The binder covers a surface of the probable transcription termination protein NusA from Halobacterium salinarum that is made of helices, a short strand and glycine-rich loops. Nonpolar side chains lie across this surface, with acidic residues among them. The binder is a 117-residue nanobody, and its three variable loops are called CDR1, CDR2 and CDR3.

Target sequence: MTIRLSDEARQLIAVFETETDATAVDCLPDDDRVVYVVTAGEMGAAIGDGGSRVDALEATLGRSVVLVEDAPTAEGFVANALSPAAVYNVTVSENDTTVAYAEVAHEDKGVAIGADGTNIETAKELAARHFDIDDIQLT

Starting nanobody: EVQLVESGGGLVQPGRSLTLSCAASGSTIKNRYVGWYRQAPGKQRELVAAIFERWTRYADSVKGRFTISRDNAKNSIYLQMNSLRPEDTALYYCARFYWGFPDLGYWGQGTQVTVSS

Modelled complex:
Amino acid sequence: MTIRLSDEARQLIAVFETETDATAVDCLPDDDRVVYVVTAGEMGAAIGDGGSRVDALEATLGRSVVLVEDAPTAEGFVANALSPAAVYNVTVSENDTTVAYAEVAHEDKGVAIGADGTNIETAKELAARHFDIDDIQLT
Amino acid sequence: EVQLVESGGGLVQPGRSLTLSCAASGSTIKNRYVGWYRQAPGKQRELVAAIFERWTRYADSVKGRFTISRDNAKNSIYLQMNSLRPEDTALYYCARFYWGFPDLGYWGQGTQVTVSS
Repeated sequence: MTIRLSDEARQLIAVFETETDATAVDCLPDDDRVVYVVTAGEMGAAIGDGGSRVDALEATLGRSVVLVEDAPTAEGFVANALSPAAVYNVTVSENDTTVAYAEVAHEDKGVAIGADGTNIETAKELAARHFDIDDIQLT
Repeated sequence: EVQLVESGGGLVQPGRSLTLSCAASGSTIKNRYVGWYRQAPGKQRELVAAIFERWTRYADSVKGRFTISRDNAKNSIYLQMNSLRPEDTALYYCARFYWGFPDLGYWGQGTQVTVSS
């Protein structure tokens, strides 16, 4: 499935690629934050020493930045999207709907969900966009 | 330039308490993974406690005795260490990193905690 980028998302990706040594394959802009899906293997280049590149990008955008590393599989992608939660395993079930079941460390479930559910809702949106996953459930 | 400066270490008797502080400058700790690591002589550096937003994680050896907290307005993090034991003796480091990438983190100089009778 081809990822469709809004004009705003394309502009924000251009800023990302100017401010970091990395490339992004997707961007979800929001009022409070911008989420980038970073090309696999390029997270170090996006982050920079001590997070210096993320810091600079946030200063430029005036918004928080969240980075999700792209992955070639649905299971890997879902695990990356639930970061920083420790994800032990992801199983994808394809019955009437496609559901990813993510086994998350008990103490990390709050982080996986995020304040007001924002982290898990972002993960669900990305999983749907990139892998046609209908839902993510934490186990 | 990002700097992390630890303070509050010292020599204490077993069973006593100590509070470590880490003041960050040059960058915010908000929305970052920050924490305390320690290294005893001849041992590897180990995670003691970490905090991301309001979520915390502790090493099993300190759970129930140590509490990490932070004050975003002061750009600082704290480690309250209760019921100190000789095996807690170590150089304690404050660190800020992007999770999964600790090699890209900023580290303080460390503050020594010595617990002995």

Residues are numbered sequentially along each chain, not by an antibody scheme. All structures and all effects of edits come from computational prediction, not measurement. Each design edits the best nanobody so far, called the template, and is compared with it.

## Design 1: R32L

R32L replaces a CDR1 arginine that forms salt bridges with D55 and E58 on a target helix. Predicted binding is weaker, and the starting nanobody remains the template. The leucine only grazes target G50, and binder Y98 loses its hold on target L67, although some new packing appears elsewhere. A nonpolar side chain cannot pair with the acidic helix, which probably explains the loss.

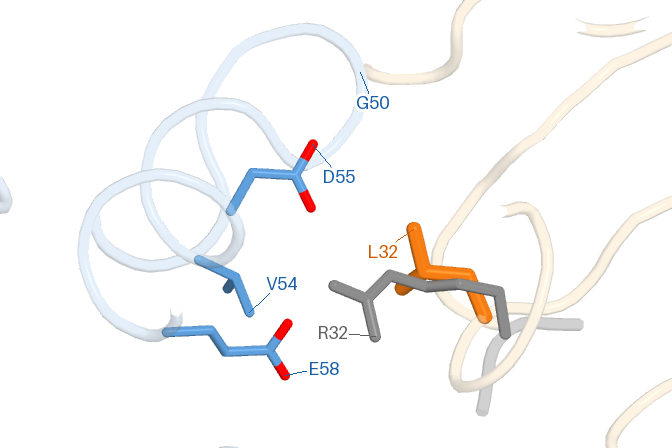
R32L is shown near target G50, V54, D55 and E58, with the old side chain gray, the new one orange and target residues blue. Here and below, any dashes link polar atoms that lie close in one sampled model; some don't hold up in repeat predictions, and the text doesn't count them.

## Design 2: R54P, R57D, F101S

Of the binder residues edited here, R54 has no steady contact, R57 forms a salt bridge with target D108, and F101 rests against target M43 and I47. The design has far weaker predicted binding and is dropped. It cannot be placed reliably on the target, so its contacts are unknown. Charge repulsion at D108, lost nonpolar packing and a backbone constrained by proline could each contribute.

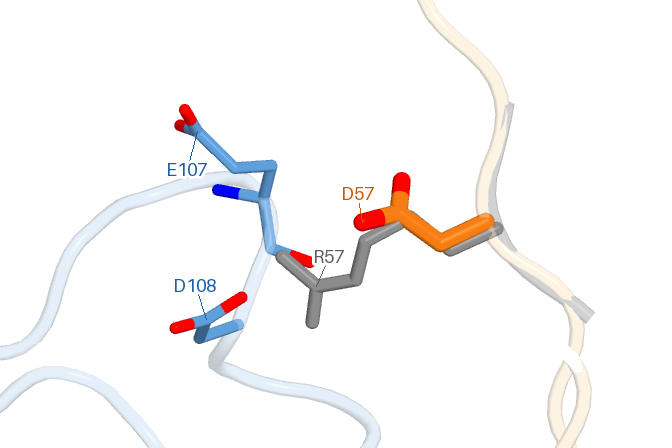
R57D is shown near target E107 and D108, with the old binder laid onto the new pose.

## Design 3: R32A, W55Q, R57Y

In the template, R32 pairs with target D55 and E58, W55 lies against target G110 and V111, and R57 pairs with target D108. Replacing them together makes predicted binding far weaker, so the template stands. No dependable arrangement of the complex emerges. Removing positive charge opposite both acidic patches is a plausible cause, but it cannot be separated from the tryptophan edit.

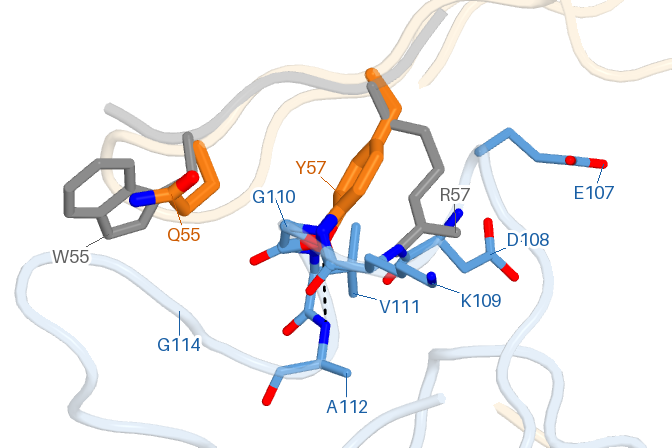
R57Y and W55Q appear near target E107, D108, G110 and V111, with the old binder superimposed on the new pose.

## Design 4: Y98T, W99Y

Both edits fall in CDR3, where Y98 contacts target M43, I47 and L67 and hydrogen-bonds to the L67 backbone, while W99 leans on target P84. Predicted binding weakens sharply, and neither edit is kept. The binder's position becomes uncertain. Threonine is probably too short to reach both the nonpolar helix face and the strand backbone, though W99Y may also matter.

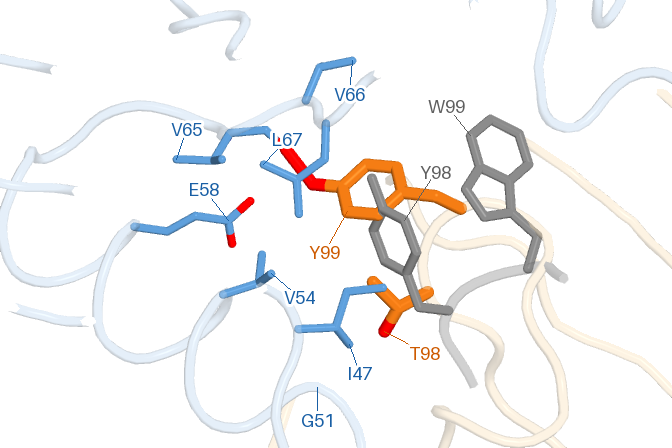
Y98T and W99Y are shown with target residues including I47, V54, V65 and L67.

## Design 5: Y106L

Y106L changes a tyrosine at the end of CDR3 that sits against target G50. Predicted binding is stronger, and this design becomes the template. The leucine makes only slight contact with G50, so the contacts do not explain the gain. A smaller side chain may let CDR3 settle more easily beside the target loop.

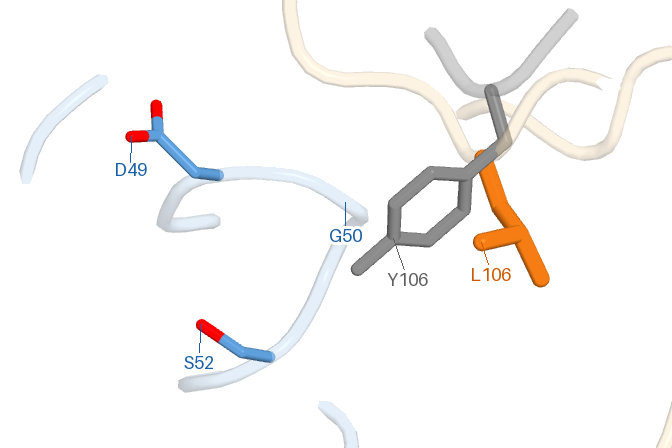
Y106L is shown beside target D49, G50 and S52.

## Design 6: N31H, R57S, L104W

In this template, N31 brushes target S64, and R57 bonds to both target D108 and the P84 backbone. Binder L104 lies against target G44 and I47, with backbone hydrogen bonds to G50 and G51. The edits give far weaker predicted binding and are discarded. With no reliable model of the complex, the cause is uncertain. Serine cannot keep the salt bridge, and tryptophan may be too bulky where the backbones approach so closely.

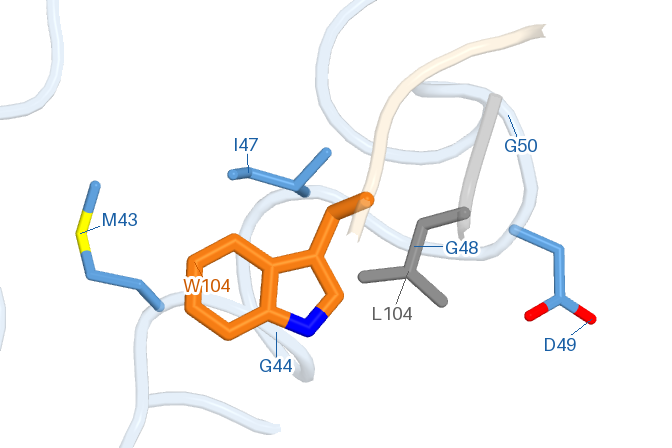
L104W is shown with target M43, G44 and I47 through G50.

## Design 7: W99N, F101R, L104N

Polar side chains replace binder W99, which contacts target P84, F101, which contacts M43 and I47, and L104, which contacts G44 and I47. The result is weaker predicted binding, and the template is unchanged.

Much of the packing survives. Binder N99 adds a hydrogen bond to target S83, R101 a salt bridge to E69, and N104 hydrogen bonds to the G44 and G48 backbone. Binder Y33 and R57, however, lose contact with target P84. The new bonds may not repay the cost of stripping water from polar groups against a nonpolar surface.

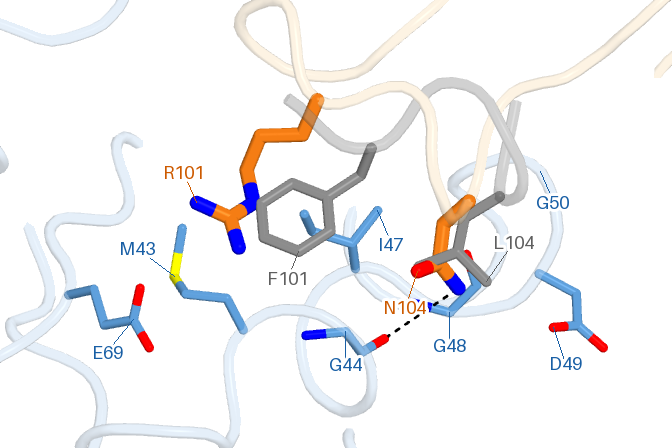
L104N and F101R are shown with target residues including M43, G44, I47, G48 and E69.

## Design 8: W99D, L104R

These edits put charges in place of W99, which meets target P84, and L104, which meets target G44 and I47. Predicted binding is weaker than the template's, so both are set aside. Binder D99 makes only faint contacts. R104 gains a salt bridge with target D49 but loses the I47 packing and the backbone bonds to G50 and G51, while binder Y33 and R57 again lose target P84. An added ion pair seems a poor trade for this close fit, although neither edit is tested alone.

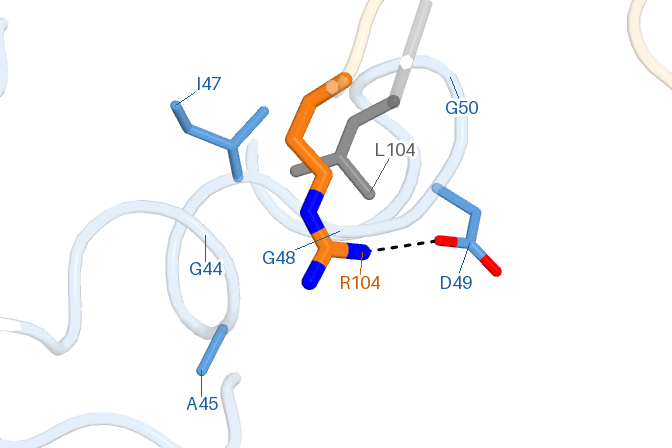
L104R is shown with target G44, A45 and I47 through G50.

## Design 9: R57M

R57M alters the CDR2 arginine that pairs with target D108 and hydrogen-bonds to the P84 backbone. This single edit weakens predicted binding and is not kept. Methionine finds no steady partner, and new hydrogen bonds from binder W55 to D108 and from W99 to P84 do not compensate. Because methionine is also long and flexible, the likely missing feature is arginine's charged, hydrogen-bonding tip.

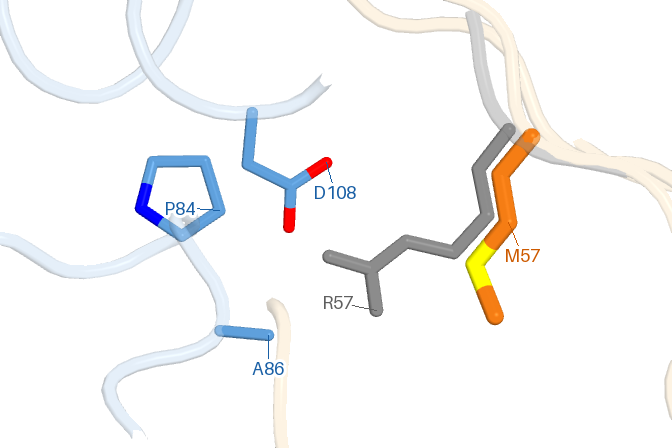
R57M is shown near target P84, A86 and D108.

## Design 10: R96Y, L106N

Binder R96 forms a salt bridge with target D55 and a hydrogen bond to the backbone of G50, a residue that binder L106 only skims. With both replaced, predicted binding is far weaker, and the template is retained. The prediction settles on no trustworthy placement. Loss of the arginine's interactions is the likelier cause, but L106N could share in it.

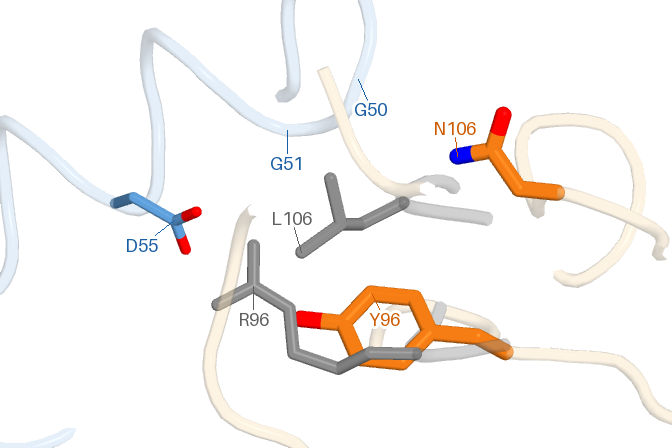
R96Y and L106N are shown with target G50, G51 and D55.

## Design 11: W99G, G100A

In CDR3, W99 rests on target P84, and its neighbor G100 has no steady contact. Editing the pair makes predicted binding slightly stronger, and both edits enter the template. G99 lightly touches target P84, and A100 grazes S83 and P84. Binder R57 exchanges its bond to the P84 backbone for a salt bridge with target E107. The tryptophan ring thus appears dispensable here, and the small gain may reflect an adjustment in loop shape.

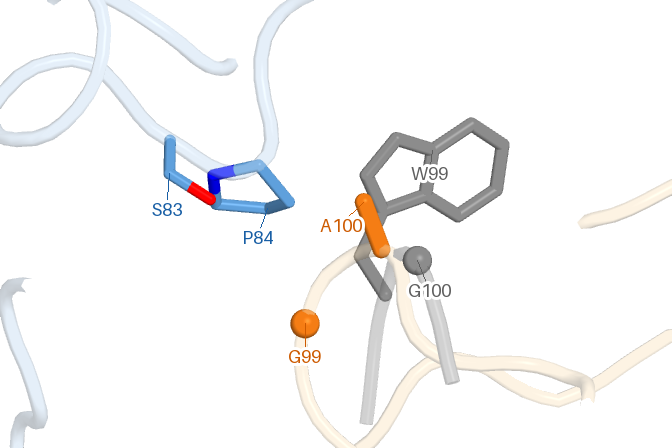
W99G and G100A are shown beside target S83 and P84.

## Design 12: E53G, L104V

Binder E53 has only marginal contact with target A115, whereas L104 fits against target G44 and I47 and pairs its backbone with G50 and G51. Far weaker predicted binding follows, and the edits are dropped. The complex is too uncertain for contacts to be read. Valine is shorter and branches next to the backbone, which may spoil the fit, and glycine may also loosen CDR2.

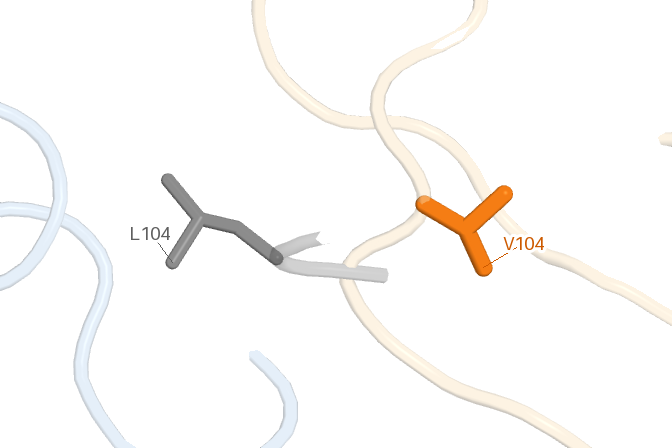
L104V is shown with the old binder laid onto the new pose and no target residue close enough to be drawn.

## Design 13: R54P

R54P, earlier part of design 2, now appears alone at a CDR2 position with no steady target contact. Predicted binding is weaker, so the template keeps its arginine. Proline makes no steady contact either, but binder S27 loses its hydrogen bond to target D55, and R57 its salt bridge to target E107. The effect is probably indirect, with proline restricting the loop and shifting how the nanobody sits.

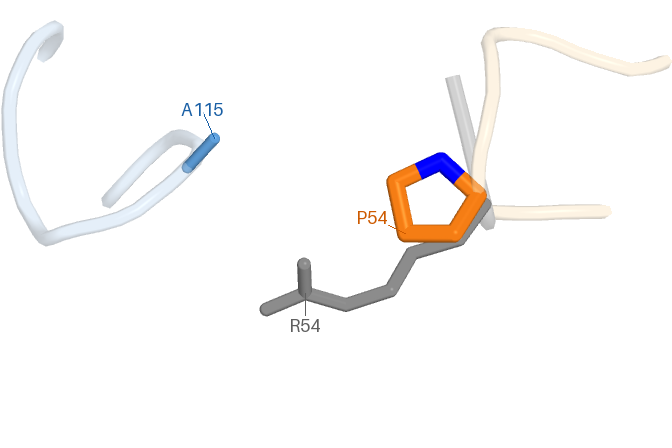
R54P is shown near target A115.

## Design 14: W55N, F97Y, P102I

Binder W55 spreads across target G110, V111, G114 and A115, while F97 and P102 in CDR3 have no steady contacts. Together the edits strengthen predicted binding, and all are carried forward. N55 keeps contact with V111 and adds a hydrogen bond to the backbone of target E107. Y97 and I102 still have no steady partner on the target. The gain could come from the new bond, from a change in CDR3 shape, or from both.

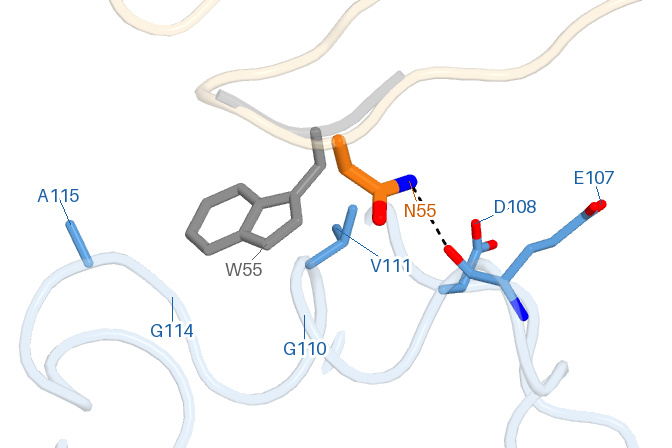
W55N is shown with target E107, D108, G110, V111, G114 and A115.

## The resulting nanobody

Design 14 is the best overall, with far stronger predicted binding than the starting nanobody. It carries W55N, F97Y, W99G, G100A, P102I and Y106L.

Final sequence: EVQLVESGGGLVQPGRSLTLSCAASGSTIKNRYVGWYRQAPGKQRELVAAIFERNTRYADSVKGRFTISRDNAKNSIYLQMNSLRPEDTALYYCARYYGAFIDLGLWGQGTQVTVSS

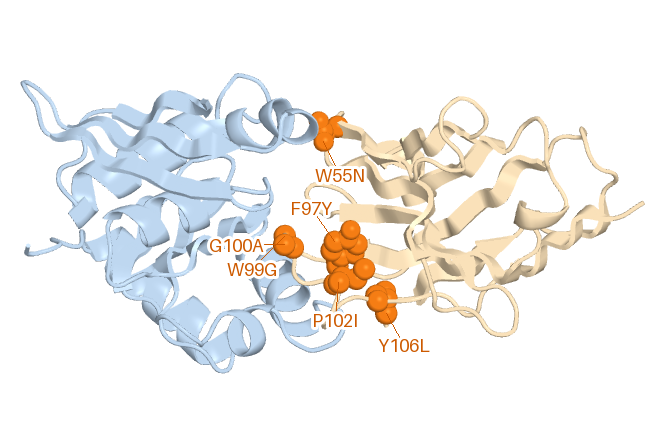
The whole final complex is shown with the target pale blue, the binder pale orange and the side chains that differ from the start as orange spheres.

## What the target favors

The predictions favor arginines opposite the target's acidic residues: binder R32 against D55 and E58, R57 against D108, and R96 against D55. Single edits support R32 and R57, whereas the evidence for R96 comes from a paired edit.

They also favor keeping aromatic or nonpolar side chains around target I47. Binder Y98 covers I47, V54 and L67 while bonding to the strand backbone, F101 covers M43 and I47, and L104 covers G44 and I47 while pairing with the G50 and G51 backbone. Every design that changes one of these has weaker predicted binding, though always with other edits present. Binder Y33 and F52, never edited, supply aromatic contact with target P84.

Large rings are not needed everywhere. Leucine is favored over tyrosine at binder position 106, and asparagine at 55 and glycine at 99 are accepted along with their companion edits. The predictions argue against neutralizing the salt-bridging arginines, placing proline at binder position 54, or trading the nonpolar fit around target I47 for extra polar bonds.